Researcher: The target is a CENP-V/GFA domain-containing protein from Pleosporineae, possibly just one domain of it.

Target sequence: MTDPAPTKPPLPVFDPQNCQTYPASCHCGIVQYSVLLSPPLAESKVVSCNCSICTRNGYLLVYPERSQLQVKSGEEMLRGYSFGRKRNLHRFCGSCGSAVWFDPRMAEFGDAPPDLLGVNVRMLHGVKVEELDVVHVEDTNL

The binder is a nanobody, numbered sequentially along its chain, and starts as: QVQLVESGGGLVQAGGSLRLSCAASGSTLGDNGVGWYRQAPGKQRELVAAIGIYGQLYYADSVKGRFTLSRDNAKNTVYLQMNSLKPEDTAVYYCNVFGDGNYWGQGTQVTVSS

Here is the predicted structure of the unmutated complex.
């Protein structure tokens, strides 16, 4: 039995002496990007949310700042999906359907910094899902 | 380990054609995705055409119907056939191979005069 988690997990303090950049892509490879994480993924809490979109996409999430994610190629293939209140913009590859991250559009909705993305770590290269420190949360929003 | 060499660029009049080639060495193309990007002076590099790792085709709207991307795995080469060229196609064109790694060629200049 997993403990209940807070609505929004605590953000770690960014430490430039304890960080790692991870290459990432959609399944077909056309969308290529990188994600800078502090702490590195092996030391991070990774969120598994039970809401319908997270469950259907199989999201395993970390929440870097927008500037910590850099698209290297293939941005033209990204599509967007929003539902409900139409706040979160879920990005996916228009070719292979891979769910890559979602954008809570925090600046557009007047939220206080930092300006975060919800990044699906399943798309990071070299991730062994069974080794992640997964925290199960209920229906969180950013 | 993978080295990419582009060729086939040059100066061409509007309405003309060019065929770009990208020869790979050090590894095979067969299990990788391939793409062509272009960068005009002062602009961001943009994706022109790609074949995804599993064969998915992409063409930018600005080149659909004019450009055809193909690969010849026996020759370990990627081609971009560019027809009906326009002055706005003027750019340095880069070959990209992606999959286990992400590799770029040195670029080849295409100049389309009016």
């Amino acid at each position: 039995m997993t403990d209940p988690a807070p609505t929004k997990p605590p953000l770690p303090v960014f430490d430039p002496q304890n960080c790692q950049t991870y290459p990432a892509s959609c399944h077909c490879g056309i969308v290529q990007y990188s994600v800078l994480l502090s702490p590195p993924l092996a030391e991070s809490k990774v969120v598994s949310c039970n809401c319908s979109i997270c469950t259907r996409n199989g999201y395993l999430l970390v929440y870097p700042e927008r500037s910590q994610l850099q698209v290297k190629s293939g941005e033209e293939m990204l599509r967007g999906y929003s539902f409900g209140r139409k706040r979160n913009l879920h990005r996916f590859c228009g070719s292979c359907g891979s769910a890559v991250w979602f954008d809570p559009r925090m600046a557009e909705f007047g939220d206080a910094p930092p300006d975060l993305l919800g990044v699906n770590v399943r798309m990071l290269h070299g991730v062994k899902v069974e080794e992640l420190d997964v925290v199960h949360v209920e229906d969180t929003n950013l | 380990q993978v080295q990419l060499v582009e060729s086939g660029g040059g100066l061409v009049q509007a309405g003309g054609s060019l065929r770009l080639s990208c020869a790979a060495s050090g590894s095979t193309l067969g299990d990788n995705g391939v793409g062509w990007y272009r960068q005009a002076p002062g602009k961001q590099r943009e994706l022109v055409a790609a074949i995804g790792i599993y064969g998915q085709l992409y063409y930018a709207d600005s080149v659909k119907g004019r450009f055809t991307l193909s690969r010849d795995n026996a020759k370990n080469t990627v081609y971009l056939q560019m027809n009906s060229l326009k002055p706005e196609d003027t750019a340095v064109y880069y070959c990209n191979v992606f999959g286990d790694g992400n590799y770029w060629g040195q670029g080849t200049q295409v100049t389309v005069s009016s």

Where does it sit?

Modeller: On target loop H27 to I30, strand residues Q32 and S73, and helical E76 and M77. The binder's CDR2 supplies A50, I53, Y54, Q56 and Y58, joined by F98 from CDR3 and Y37 and L47 from the framework. Every structure and effect here is computed, with no experimental confirmation.

Researcher: Call the best design so far the parent. Say we engineer Y58P+F98N into it. Gain, loss, or no real change in binding?

Modeller: A large predicted loss. Binder Y58 lies against target M77, and F98 covers target G29, I30 and Q32. Without those rings no reliable pose emerges, though neither substitution can be blamed alone.

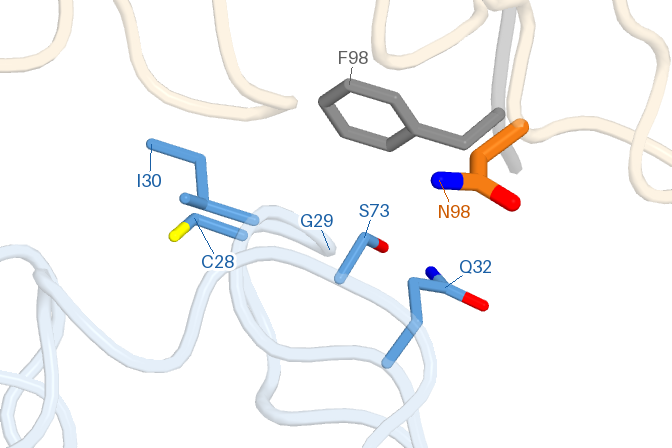
F98N overlaid on the parent's pose near target G29, I30 and Q32, with the old side chain gray, the new orange and target residues blue. Throughout, dashed lines are the polar contacts of just the one model drawn; some don't hold up in repeat predictions, and the text doesn't count them.

Researcher: Does the nanobody bind better with G33A?

Modeller: No, it is predicted to bind worse. This CDR1 glycine has no stable target contact, and with alanine the binder's placement becomes uncertain. The contacts don't explain why.

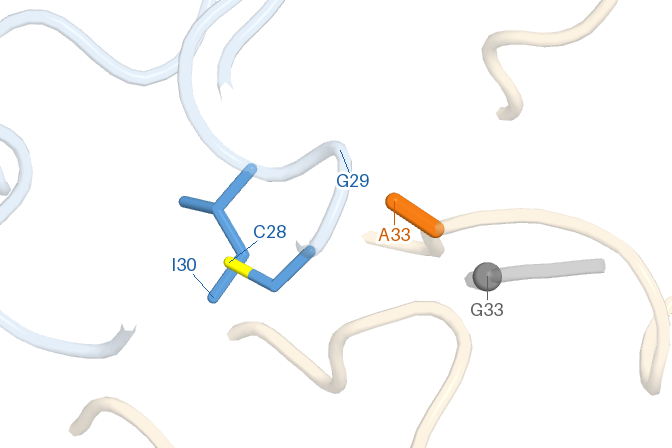
G33A beside target C28, G29 and I30.

Researcher: Tell me whether I53V+Y58R improves affinity.

Modeller: No, predicted affinity drops sharply. Binder I53 rests on target C28 and G29, with a backbone hydrogen bond to C28. Valine shortens that side chain, while arginine brings charge toward target M77. Either could explain why the design finds no dependable pose.

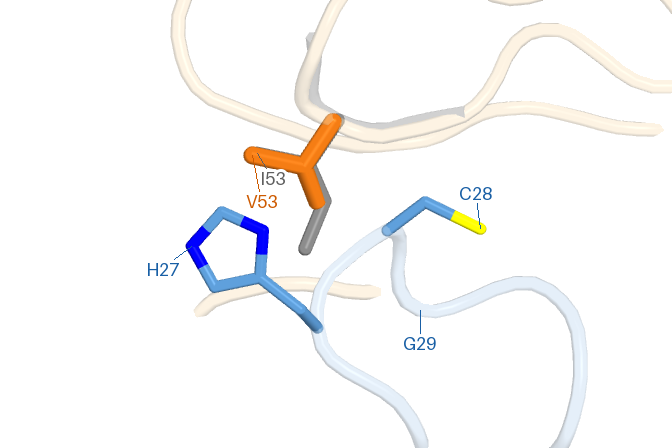
I53V overlaid on the parent's pose near target H27, C28 and G29.

Researcher: Say we introduce Y54G+N102D. Gain, loss, or no real change?

Modeller: A large computed loss, with no settled pose. Glycine removes the ring lying on target H27, and aspartate adds charge where CDR3 grazes target Q32. Their effects can't be separated.

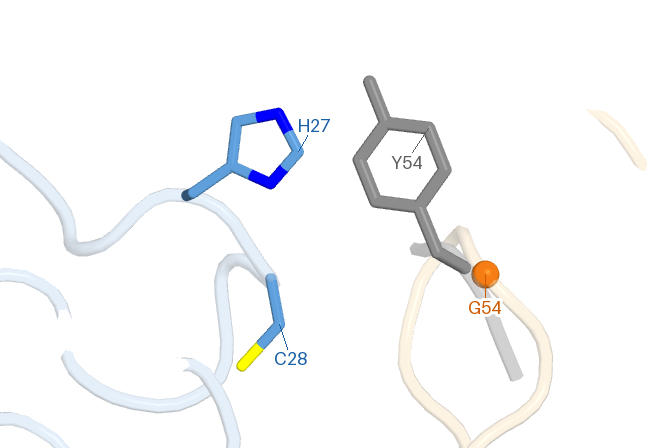
Y54G overlaid on the parent's pose near target H27 and C28.

Researcher: Is binding better with Y58A+F98M?

Modeller: Yes, predicted binding is better, and this becomes the parent. The pose shifts. Binder A58 still meets target M77, now joined by binder L47, while flexible M98 lies against target I30 and S73. The backbone of binder G99 gains a hydrogen bond to target S73, and binder Y37 loses its bond to target G74. Shedding two rings may let the binder settle differently.

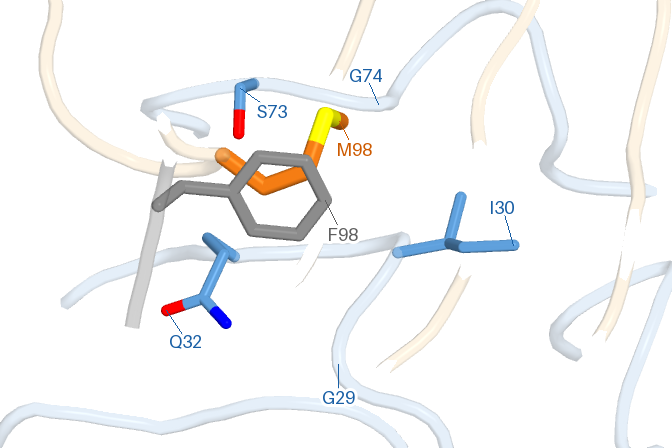
F98M near target I30, Q32 and S73, with the old binder overlaid on the new pose.

Researcher: Can you tell me whether Y59L improves affinity?

Modeller: No, predicted affinity is steady, so the parent stays. Either side chain at this CDR2 position only brushes target M77. Binder L47 loses its backbone hydrogen bond to target E76, apparently at little cost.

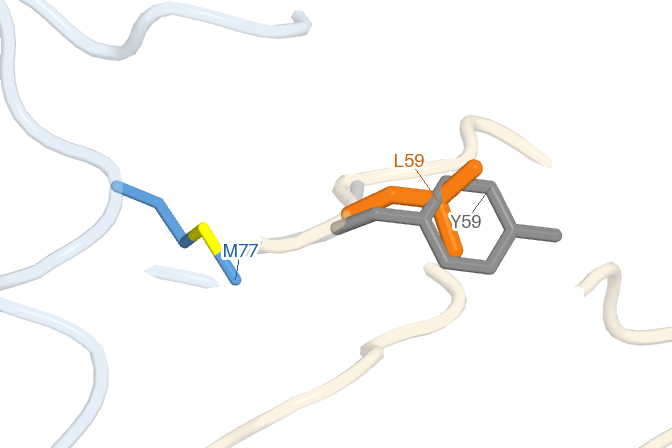
Y59L beside target M77.

Researcher: Suppose we make Q56N. Gain, loss, or neither?

Modeller: A predicted gain, and it is carried forward. Glutamine rests against target C28 and S95. Asparagine keeps the C28 contact and hydrogen-bonds to S95, suggesting that the shorter side chain positions its amide better.

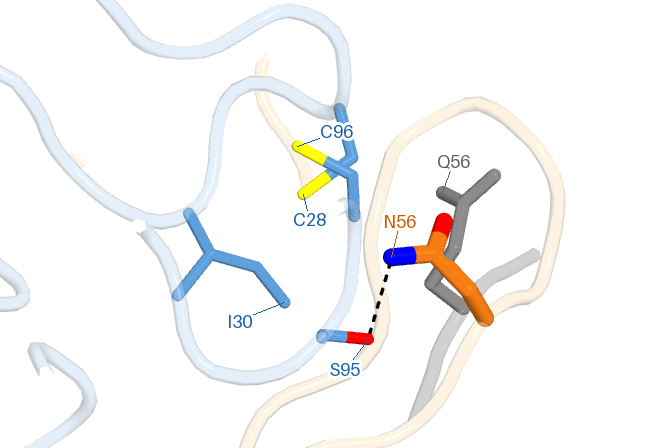
Q56N among target C28, I30, S95 and C96.

Researcher: Does it bind better with A58F?

Modeller: No, far worse in the prediction. The ring reaches target E76 as well as M77, but binder L47 loses its M77 packing and its bond to E76. Binder L57 also loses a backbone hydrogen bond to target S95. In this pose, bulk seems to displace useful neighbours.

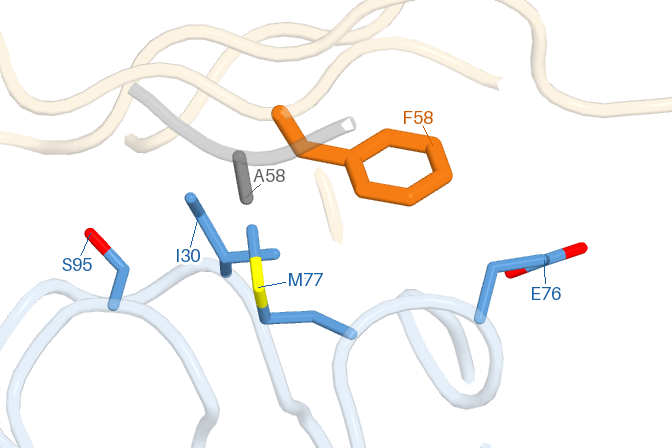
A58F near target E76, M77 and S95.

Researcher: Tell me whether I51F raises affinity.

Modeller: No, modelled affinity falls steeply. I51, in CDR2, only skims target I30, and phenylalanine makes no lasting contact. Binder L57 loses its bond to target S95, M98 and G99 lose target S73, and binder E46 nears like-charged target E76. The larger residue probably disturbs the binder's seating indirectly.

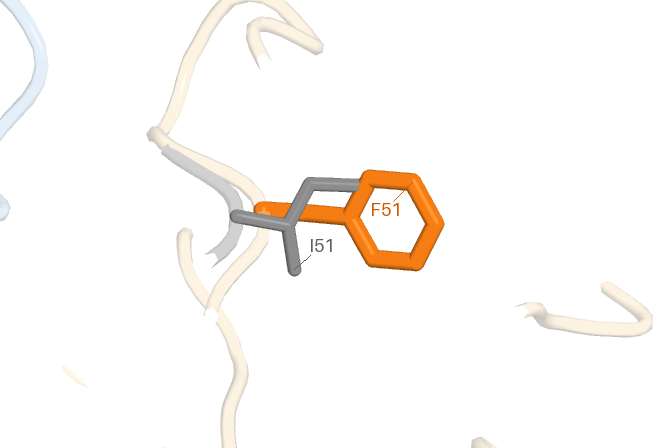
I51F, with no target residue close enough to draw.

Researcher: Say we put in Y59F. Gain, loss, or no real change?

Modeller: No real change is predicted, and it isn't kept. Both rings merely graze target M77, so the hydroxyl appears dispensable.

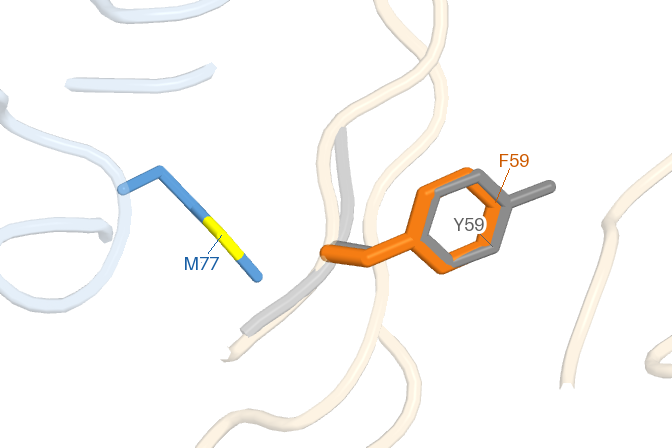
Y59F beside target M77.

Researcher: Is the target bound better with N32Y+M98F?

Modeller: No, predicted binding is worse. Binder position 32, in CDR1, gives up a faint contact with target Q32. F98 keeps target I30 but trades S73 for G29, binder G99 loses its bond to S73, and binder E46 approaches target E76. Methionine may suit this pose better, but the substitutions aren't tested separately.

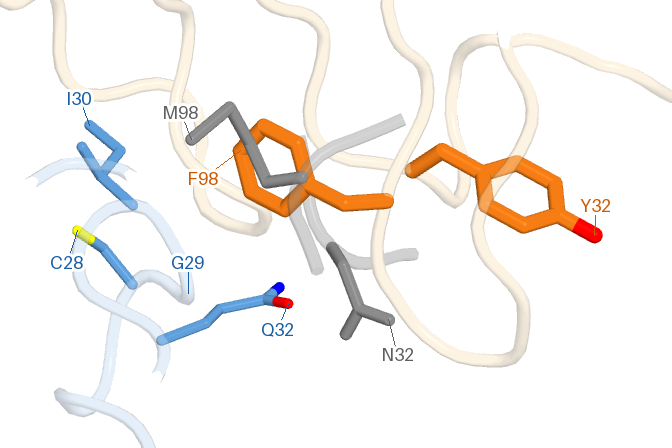
M98F and N32Y near target G29, I30 and Q32, with the old binder overlaid on the new pose.

Researcher: Can you say whether G33A+Y59L improves affinity?

Modeller: Yes, predicted affinity improves, giving a new parent. Where glycine had no stable contact, alanine's methyl meets target G29 and I30. L59 still only brushes target M77, and binder L47 loses its bond to target E76. The methyl is a plausible contributor, but G33A alone hurts the starting design, so any benefit seems to depend on the shifted pose or the accompanying substitutions.

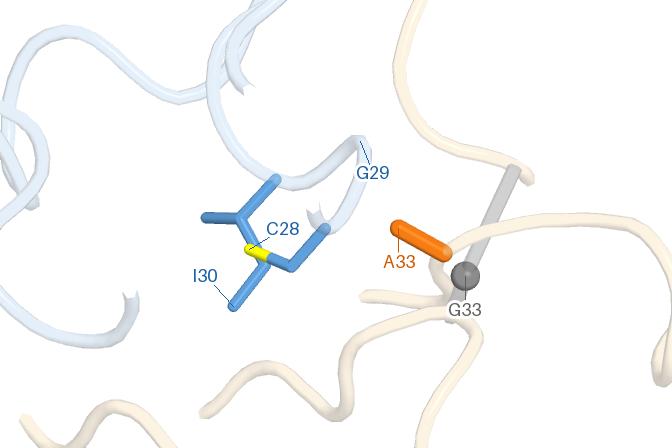
G33A beside target C28, G29 and I30.

Researcher: Say we engineer in G52D+L57A. Gain, loss, or neither?

Modeller: A large predicted loss. G52, in CDR2, lightly touches target C28 and I30. Aspartate presses against C28, while binder I53 loses both its packing and its backbone bond there, and binder A33 loses target G29. A57 also lacks the backbone bond that L57 makes to target S95. Either substitution could be responsible.

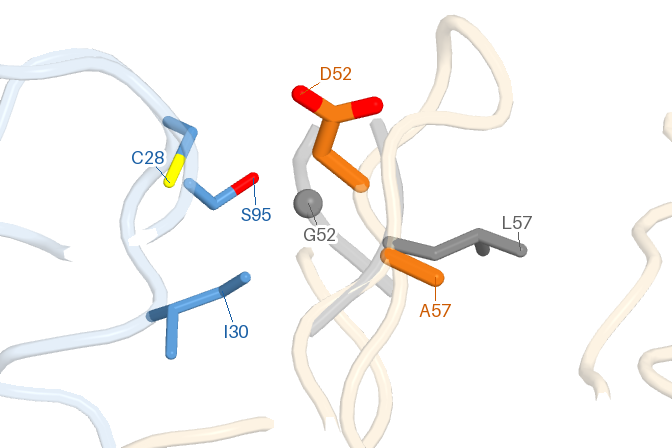
G52D and L57A near target C28, I30 and S95.

Researcher: Does the nanobody bind better with N56T?

Modeller: No, it is expected to bind worse. Threonine keeps the hydrogen bond to target S95 but loses the packing on target C28. This position appears to need both.

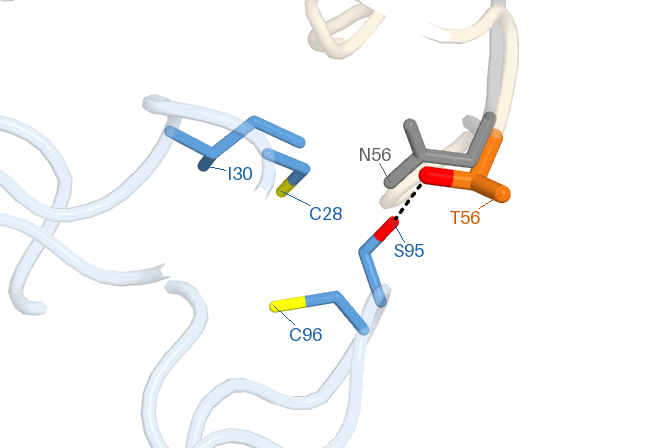
N56T among target C28, I30, S95 and C96.

Researcher: Tell me whether G52R improves affinity.

Modeller: No, computed affinity drops greatly. Arginine puts a long, charged side chain where glycine skims target C28 and I30, and no trustworthy pose results. There may simply be too little room.

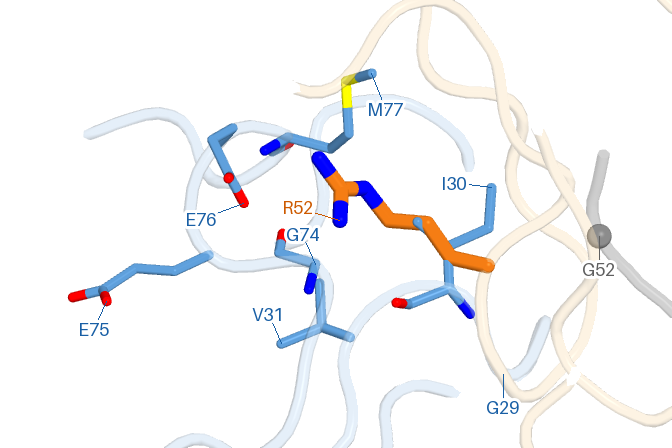
G52R overlaid on the parent's pose near target I30, G74 and M77.

Researcher: Suppose we make G52K. Gain, loss, or no real change?

Modeller: A large predicted loss, again without a reliable pose. Designs with either charge in place of this glycine fare badly, which suggests crowding or the cost of burying a charge.

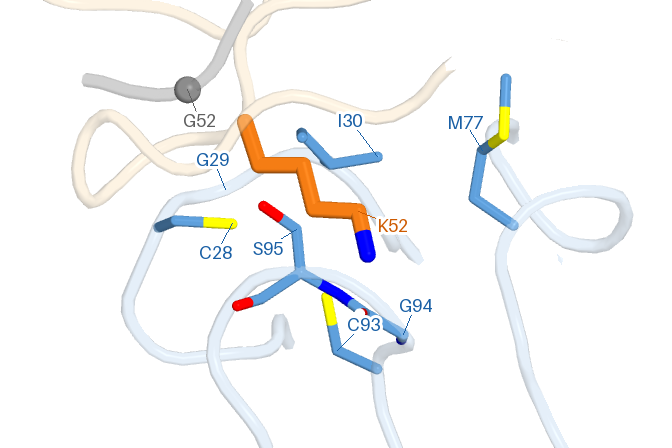
G52K overlaid on the parent's pose near target C28, I30 and S95.

Researcher: Which design is best overall?

Modeller: The one carrying G33A+Q56N+Y58A+Y59L+F98M. It is predicted to bind far better than the start, with a confidently modelled interface.

Its sequence: QVQLVESGGGLVQAGGSLRLSCAASGSTLGDNAVGWYRQAPGKQRELVAAIGIYGNLALADSVKGRFTLSRDNAKNTVYLQMNSLKPEDTAVYYCNVMGDGNYWGQGTQVTVSS

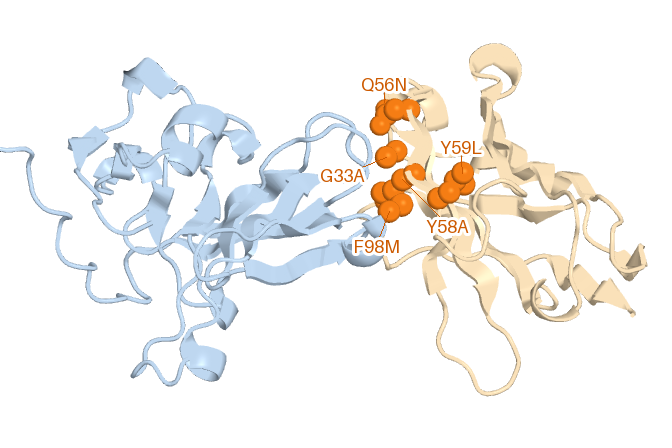
The whole final complex, with the target pale blue, the binder pale orange and side chains that differ from the start as orange spheres.

Researcher: What does this target want from a binder?

Modeller: The predictions favor compact, largely nonpolar packing around its H27 to I30 loop. Binder A33, A50 and M98 meet target I30, binder I53 meets C28, and the ring of binder Y54 meets H27. The backbones of binder I53, L57 and G99 hydrogen-bond to target C28, S95 and S73, respectively.

At binder position 56 they favor a short amide that both packs and hydrogen-bonds. They also favor a small residue at 58, sharing target M77 with binder L47, a flexible hydrophobic one at 98 and, in that setting, alanine at 33, though those gains come from paired substitutions. Position 59 accepts tyrosine, phenylalanine or leucine. They favor keeping glycine at 52, avoiding charged side chains there, and leaving phenylalanine out of 51 and 58.